Variants of an antibody Fv against a DUF1801 domain-containing protein

Target, a DUF1801 domain-containing protein from Gammaproteobacteria: MTDFGSSFASLSGILRKHTAGMSIKTDEPGNFYVELAAATSKAKPRFFGAVQTKKSYVSYHLMPVYENPSLLDGISDALRKKMQGKSCFNFTSSDPSLFEELDALTKKCAAAAK

Starting Fv, numbered sequentially along its heavy (H:) and light (L:) chains: VH: QVQLQESGPGLVKPSETLSLTCTVSGFSVSDNDWHWVRQAPGKGLEWLGVIYVSGTTSYNTPFTSRLTISVDTSKNQFSLKLSSVTAADTAVYYCARESSMYIDHWGQGTLVTVSS VL: EIVLTQSPDFQSVTPKEKVTITCRASQSVGIFFHWYQQKPDQSPKLLIKHINELHSGIPSRFSGSGSGTDFTLTINSLEAEDAATYYCQQDDFSTSTFGQGTKLEIK

Predicted complex (target, then binder):
């Protein structure tokens, strides 16, 4: 039996580490969703990233990677194989070395968004 | 070889601020996440908080109004300030390094006694 | 807040026997779950990281297992030097928590 609860807990923890100055909009089992603060009082908040449990996987979404694909420079082939689309990484199990790479990538993304 | 050494007053009066410094040797303080953990005499470990490389801090719930963790990169140190202390804050205080998402190194600990 | 509850609180053990310590989390935790050993008047020392990875320099008689809410530290063929207090820890990078500790003494 696949343990998406454990993968969700790990991945949401990684995203949470990097949310200084951001707004956590949802923080519940299976759904962790983060927005950047609006650039002005009239602008809408921007999506930063999310970790969401789906039927067949846990998704890790980083919007900065969609906006600037060069943030992916240097990631391993193994991590790239987890990507779906331009900005999501899908996991069916926990992998400590891939999660270490995600932590580094998320740090780059948070720095770029500031 | 990474070494962590806690320093500060061993005795603090009630209602004052407990202030400790962890001096990091053999590694840059700006490259890791840093924890404070304490242990009251005869009791278990109690996590106090962490400062991440990003500058984000996270504090254990009972301490959110009293605790500040900060980094001084010029001295290669990080510090703890705990305000409004009582006798319940008497403990051995440990600083600790987090690497690769686990704590891999602990200081020797320093006893702080809160007493008038 | 995630609460970690260890069992037993205390155990008197005979050398060469197998010892099992359990840690139960109040809700599912991820892979950032670790075990520490603390001998009297010493700092804690990392034994097992990421549930089941033996830390460098730790004897192979120590092992970890579990997932979700139920975790186990095993000492296979206890040595006299293993008399210590053992702590589990989880970190969800919001708060970290330790179990209350399990003290092992040699008979």
């Amino acid at each position: 039996m696949t343990d998406f609860g454990s993968s969700f807990a790990s991945l949401s923890g990684i995203l949470r580490k990097h949310t200084a100055g951001m707004s956590i909009k949802t923080d519940e089992p299976g759904n962790f969703y983060v927005e950047l603060a609006a650039a002005t009082s009239k602008a809408k908040p921007r999506f930063f990233g999310a970790v969401q449990t789906k039927k067949s996987y846990v998704s890790y979404h980083l919007m900065p990677v969609y906006e600037n694909p060069s943030l992916l420079d240097g990631i391993s082939d193994a991590l790239r194989k987890k990507m779906q689309g331009k900005s999501c990484f899908n996991f069916t199990s926990s992998d400590p070395s891939l999660f270490e790479e995600l932590d580094a990538l998320t740090k780059k993304c948070a720095a770029a968004a500031k | 070889q990474v070494q962590l050494q806690e320093s500060g007053p061993g005795l603090v009066k009630p209602s004052e601020t407990l202030s400790l410094t962890c001096t990091v040797s053999g590694f840059s303080v700006s490259d890791n996440d840093w924890h404070w953990v304490r242990q009251a005499p005869g009791k278990g470990l109690e996590w106090l908080g962490v400062i991440y490389v990003s500058g984000t801090t996270s504090y254990n719930t009972p301490f959110t109004s009293r605790l500040t963790i900060s980094v001084d990169t010029s001295k290669n140190q990080f510090s703890l300030k705990l305000s409004s202390v009582t006798a319940a804050d008497t403990a051995v205080y440990y600083c600790a390094r987090e690497s690769s998402m686990y704590i891999d190194h602990w200081g020797q600990g320093t006893l702080v006694t809160v007493s008038s | 807040e995630i609460v970690l509850t260890q069992s037993p609180d205390f155990q008197s053990v005979t050398p060469k026997e197998k010892v099992t310590i359990t840690c139960r989390a109040s809700q599912s935790v991820g892979i950032f779950f670790h075990w520490y050993q603390q001998k009297p008047d010493q700092s804690p020392k990392l034994l097992i990281k990421h549930i089941n990875e033996l830390h460098s320099g730790i004897p192979s008689r120590f092992s970890g297992s579990g997932s979700g809410t139920d975790f186990t530290l095993t000492i296979n063929s206890l040595e006299a030097e293993d008399a210590a207090t053992y702590y589990c820890q989880q970190d969800d990078f919001s708060t970290s928590t330790f179990g209350q500790g399990t003290k092992l003494e040699i008979k």

All structures and binding effects described here were predicted by computation, and none was measured.

The first design, L:p.Gly30Ile + L:p.Phe32Tyr, was predicted to weaken binding. In CDR-L1, L:Gly30 had grazed target Ser6, Ala9 and Ser10, while L:Phe32 rested against target Ser10 and Ile14. The variant could not be placed reliably. A branched side chain or an added hydroxyl may fit poorly against this helix, but the effects could not be separated. The starting Fv remained the baseline.

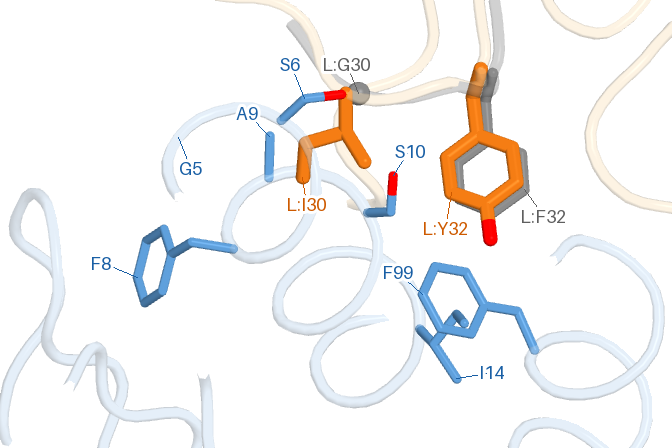
L:p.Gly30Ile + L:p.Phe32Tyr overlaid on the earlier pose near target Ser6, Ser10 and Ile14, with old side chains gray, new ones orange and target residues blue. Only one of the repeated predictions is pictured each time, with dashes for its possible hydrogen bonds; the discussion ignores those that don't recur across predictions.

With L:p.Gly30Asp, the modelled interaction got stronger, and this design became the baseline. The aspartate lay against target Ser6 and hydrogen-bonded to target Ser10 and Ser94, which suggests that a short carboxylate suits this cluster of hydroxyls. Elsewhere, H:Val53 gained contact with target Lys107, H:Met101 with target Phe99, and L:Ile31 with target Ser94. These gains apparently outweighed the loss of backbone hydrogen bonds from L:Val29 to target Ser6 and from L:Ile31 to target Ser10, and of the contact between L:Phe32 and target Ile14.

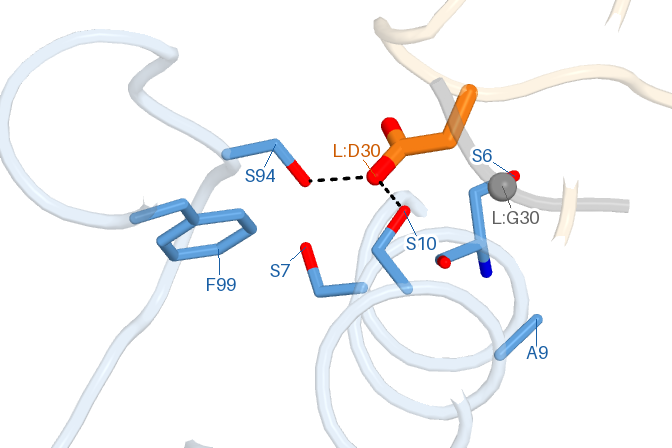
L:p.Gly30Asp with target Ser6, Ser10 and Ser94.

H:p.Tyr52Gly was expected to reduce affinity sharply and was set aside. The CDR-H2 tyrosine had leaned on target Lys17, and without it no dependable binding mode emerged. An aromatic ring can cover a lysine's aliphatic stem, so glycine probably removed useful surface and may also have loosened the loop.

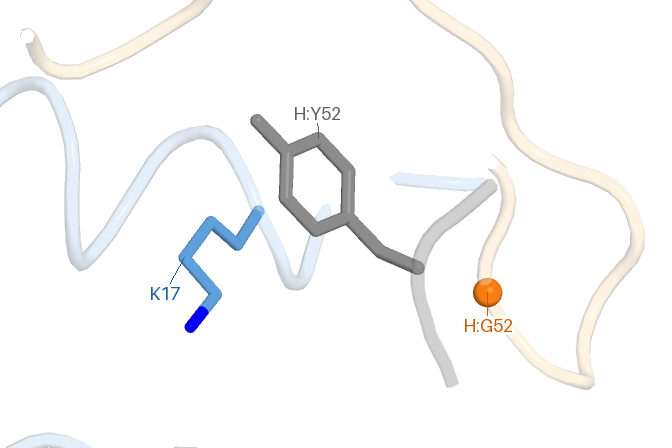
H:p.Tyr52Gly overlaid on the earlier pose beside target Lys17.

H:p.Tyr52Asp + H:p.Ser100Ala was predicted to be strongly deleterious, leaving the baseline unchanged. The original residues had contacted target Lys17 and Glu100, respectively, and the new complex was too uncertain to read. Aspartate might have paired with the lysine, but there was no sign that charge could replace the ring, although the alanine may share the blame.

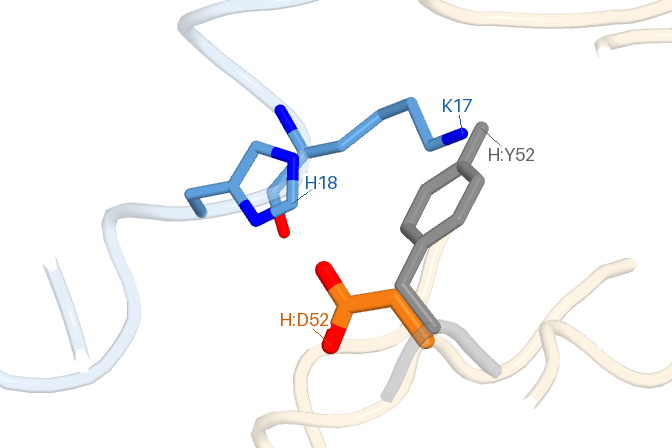
H:p.Tyr52Asp overlaid on the earlier pose near target Lys17 and His18.

H:p.Met101Leu + L:p.Asp92Asn was predicted to strengthen binding greatly, and both swaps entered the baseline. In CDR-H3, leucine kept methionine's contacts with target Ile14, Phe99, Glu100 and Asp103 and also reached Lys17, while H:Asp31 gained a backbone hydrogen bond to target Lys107. In CDR-L3, L:Asn92 only brushed target Gly13, as the aspartate had. Leucine may fit the hydrophobic patch between the helices better, and shedding a charge at L:92 may also help, but neither swap was tried alone.

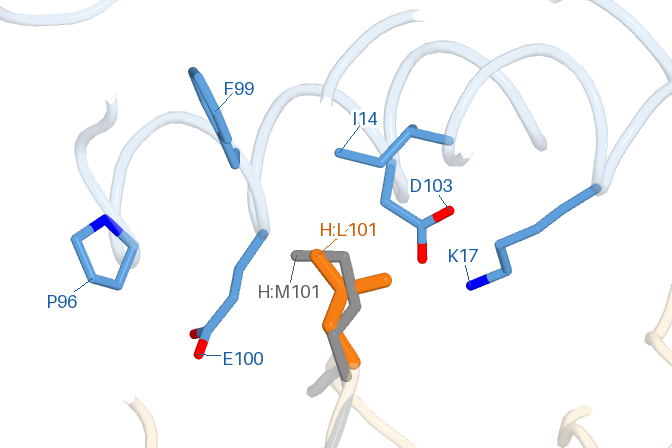
H:p.Met101Leu among target Ile14, Lys17, Phe99, Glu100 and Asp103.

H:p.Asp33Gln + L:p.Phe32Ile made the modelled interaction much weaker and was not kept. H:Asp33 in CDR-H1 had formed a salt bridge with target Lys17, and L:Phe32 had sat against target Ser10 and Phe99. A charge and an aromatic ring went together, and with no trustworthy placement of the variant, their shares of the loss were unclear.

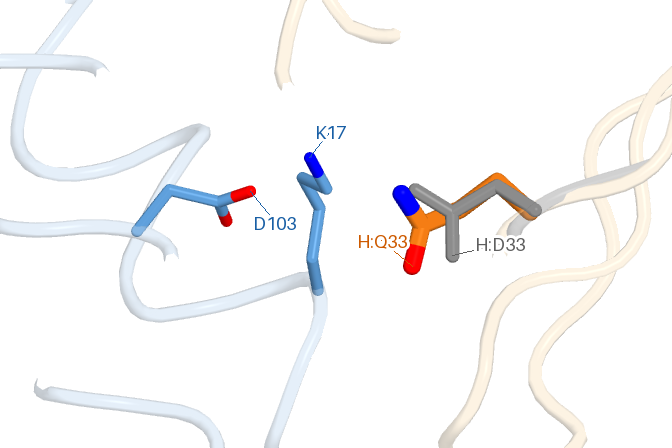
H:p.Asp33Gln with target Lys17 and Asp103.

For H:p.Ser100Gly + L:p.Ile31Phe, the expectation was a large reduction in affinity, so the baseline stood. Glycine retained only a trace of the serine's contact with target Glu100. L:Phe31 still met target Ser94 and Pro96 but lacked the isoleucine's contact with Phe99, and H:Leu101 came away from target Lys17. Packing seemed to have loosened in both loops.

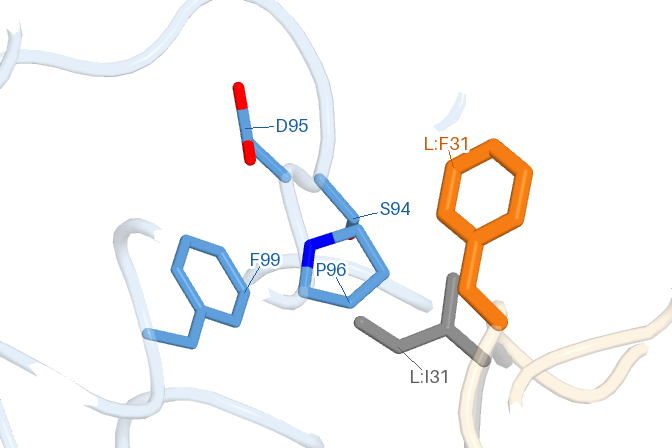
L:p.Ile31Phe with target Ser94, Pro96 and Phe99.

The single swap L:p.Asn92Glu was predicted to be highly deleterious and was dropped. The asparagine had scarcely reached target Gly13, and the variant had no well-defined position on the target, so contacts do not explain the loss. Since the earlier gain had included removing an aspartate here, negative charge may be unwelcome at this site, though glutamate's length could also matter.

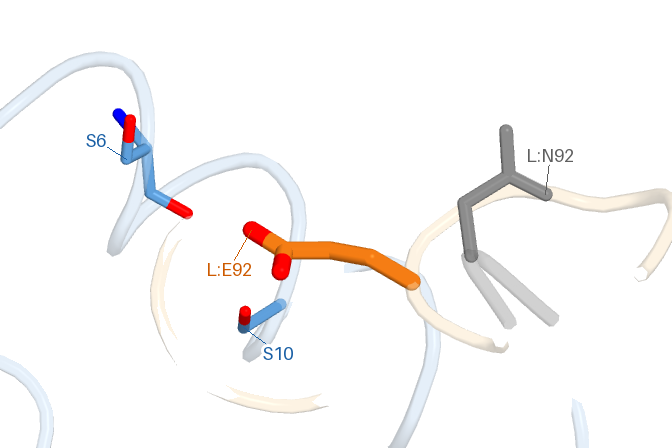
L:p.Asn92Glu overlaid on the earlier pose near target Ser6 and Ser10.

L:p.Phe32Gln was predicted to weaken binding severely, and the baseline kept its phenylalanine. The ring had covered target Ser10 and Phe99, whereas the glutamine variant gave no reliable complex. A flexible, polar amide is probably a poor substitute for a flat nonpolar face next to the target's own aromatic ring.

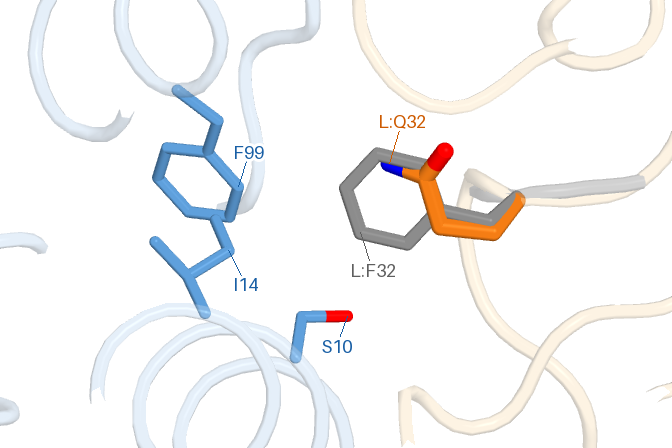
L:p.Phe32Gln overlaid on the earlier pose near target Ser10, Ile14 and Phe99.

With L:p.Asp30Glu + L:p.Glu53Leu, the modelled interaction got far weaker, and neither swap was retained. L:Glu30 preserved the contact with target Ser6 and the hydrogen bond to Ser10, but lost the close packing against Ser10 and the hydrogen bond to target Ser94. In CDR-L2, L:Leu53 settled onto target Pro96, which the glutamate had only skimmed. The extra methylene at L:30 plausibly spoiled the bridge between the serines, although a cost from the leucine cannot be excluded.

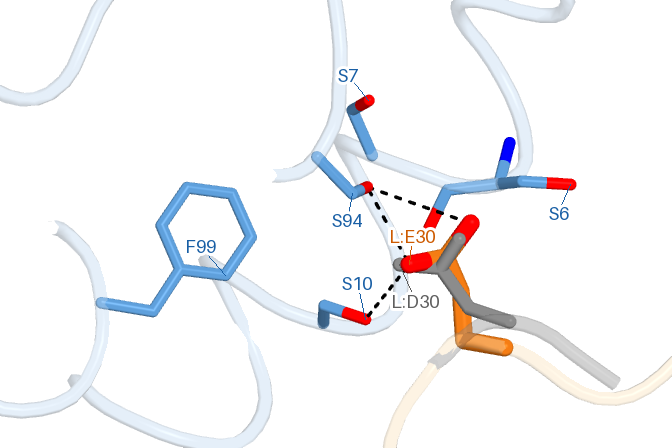
L:p.Asp30Glu with target Ser6, Ser10 and Ser94.

H:p.Asp31Tyr + L:p.Asp30His was expected to reduce affinity substantially and was discarded. H:Asp31 had made a backbone hydrogen bond to target Lys107, and L:Asp30 had linked target Ser10 and Ser94. The new arrangement was uncertain. Histidine may be unable to reproduce the carboxylate's geometry, and tyrosine removed a negative charge near the lysine, so either could have contributed.

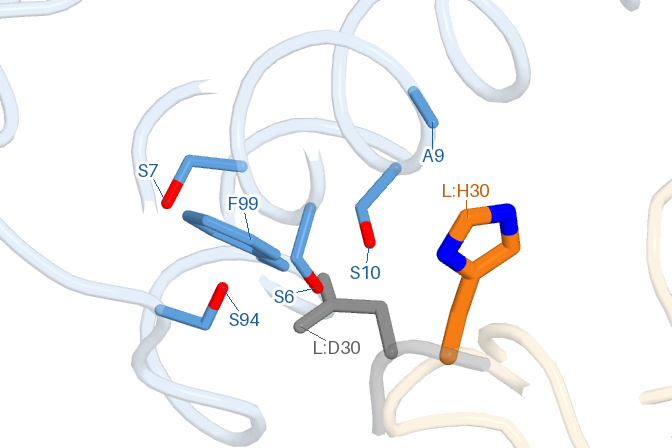
L:p.Asp30His with target Ser6, Ser10 and Ser94.

On its own, L:p.Ile31Phe was predicted to be strongly deleterious, so isoleucine stayed. This time the phenylalanine touched the same target residues as isoleucine, Ser94, Pro96 and Phe99, but H:Asp31 lost its backbone hydrogen bond to target Lys107. The local contacts do not account for the drop, though the larger ring may have shifted the Fv. Evidently this swap needed no accompanying change at H:Ser100 to do harm in the model.

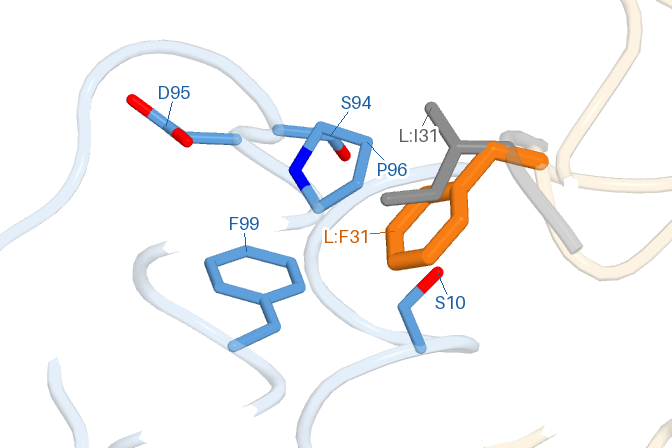
L:p.Ile31Phe with target Ser10, Ser94, Pro96 and Phe99.

H:p.Leu101Tyr + H:p.Tyr102Phe greatly weakened predicted binding and did not replace the baseline. H:Leu101 had nestled among target Ile14, Lys17, Phe99, Glu100 and Asp103, while H:Tyr102 had hardly met target Glu100. The variant could not be positioned with confidence. Crowding by tyrosine in the leucine's site seems the likelier cause, but the paired swaps leave that unproven.

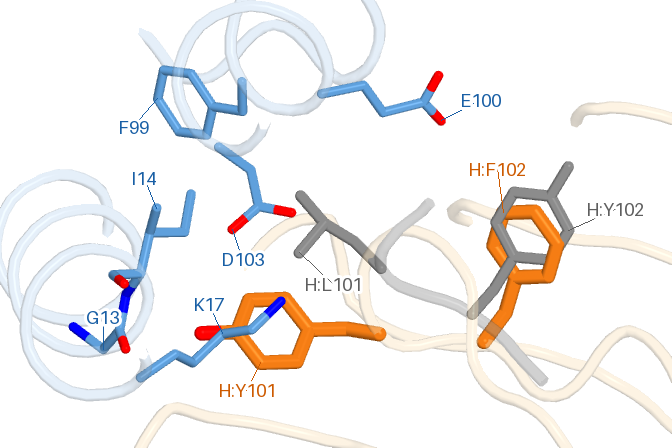
H:p.Leu101Tyr + H:p.Tyr102Phe overlaid on the earlier pose near target Ile14, Lys17, Phe99 and Glu100.

Under H:p.Leu101Lys + L:p.Phe32Ser, the modelled interaction became much weaker, and the design was rejected. The Fv adopted a different pose, with H:Lys101 against target Phe47 and L:Ser32 just reaching target Tyr33. Both original side chains had contacted target Phe99, so making them charged or polar probably removed the hydrophobic anchorage for the original site.

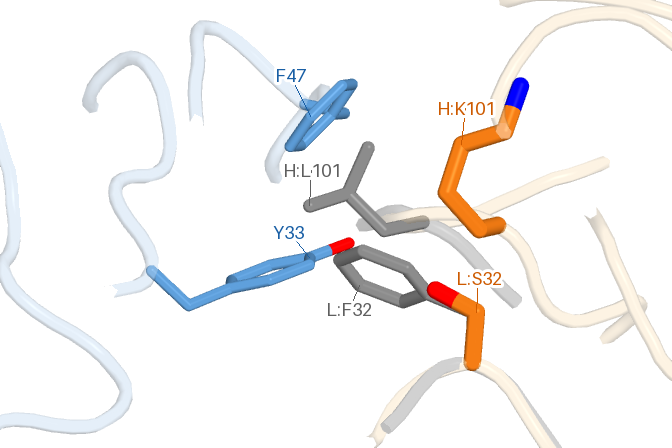
H:p.Leu101Lys + L:p.Phe32Ser near target Tyr33 and Phe47, with the earlier binder overlaid on the new pose.

H:p.Asp33Ser + L:p.Glu53Thr was expected to enhance affinity and became the baseline. H:Ser33 gave up the salt bridge to target Lys17 for a glancing contact, and L:Thr53 lost the glutamate's marginal contact with target Pro96. These changes do not explain the gain. One possibility is that removing carboxylates eased repulsion from the target's acidic residues, while H:Glu98 supplied a salt bridge to Lys17. Neither swap can be credited individually.

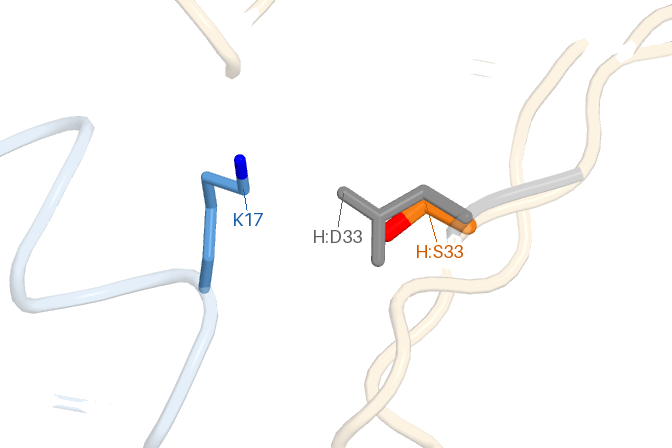
H:p.Asp33Ser beside target Lys17.

That design was the best overall, with a confidently modelled interface and far stronger predicted binding than the start. It carried H:p.Asp33Ser + H:p.Met101Leu + L:p.Gly30Asp + L:p.Glu53Thr + L:p.Asp92Asn.

Final Fv: VH: QVQLQESGPGLVKPSETLSLTCTVSGFSVSDNSWHWVRQAPGKGLEWLGVIYVSGTTSYNTPFTSRLTISVDTSKNQFSLKLSSVTAADTAVYYCARESSLYIDHWGQGTLVTVSS VL: EIVLTQSPDFQSVTPKEKVTITCRASQSVDIFFHWYQQKPDQSPKLLIKHINTLHSGIPSRFSGSGSGTDFTLTINSLEAEDAATYYCQQDNFSTSTFGQGTKLEIK

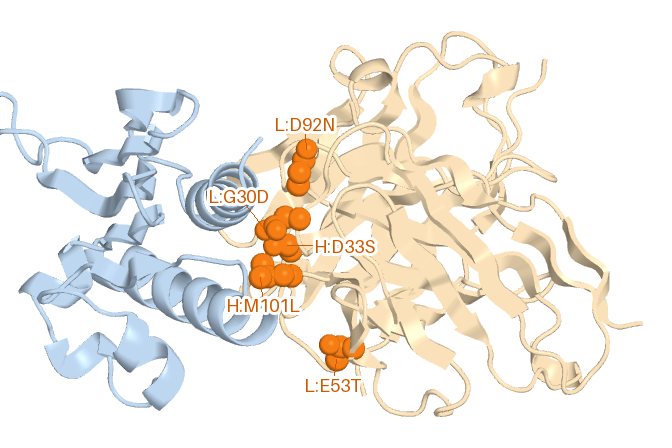
The final complex, with the target pale blue, the binder pale orange and side chains that differ from the start as orange spheres.

Against this target, the predictions favor closely fitted nonpolar side chains over its Ile14, Pro96 and Phe99: leucine at H:101, isoleucine at L:31 and phenylalanine at L:32. Beside that patch they favor a short hydrogen-bond acceptor, aspartate at L:30, linking target Ser10 and Ser94. Target Lys17 appears best served by aromatic cover from H:Tyr52 and L:Phe93, with H:Glu98 as its charge partner. Around the edge, the final model had hydrogen bonds from H:Ser54 and H:Thr56 to the target backbone at Lys17 and Ala20, from L:His50 to target Glu100, and from the H:Asp31 backbone to target Lys107. Of these residues, L:Phe93, H:Glu98, H:Ser54, H:Thr56 and L:His50 were never varied, so their roles rest on the model alone.

Single swaps argue against stripping the ring from H:52 or L:32, enlarging L:31 to phenylalanine, or placing glutamate at L:92. Less directly, the predictions for paired swaps disfavor an aromatic or charged residue at H:101 and anything larger than aspartate at L:30, and they favor small, neutral polar residues at H:33, L:53 and L:92.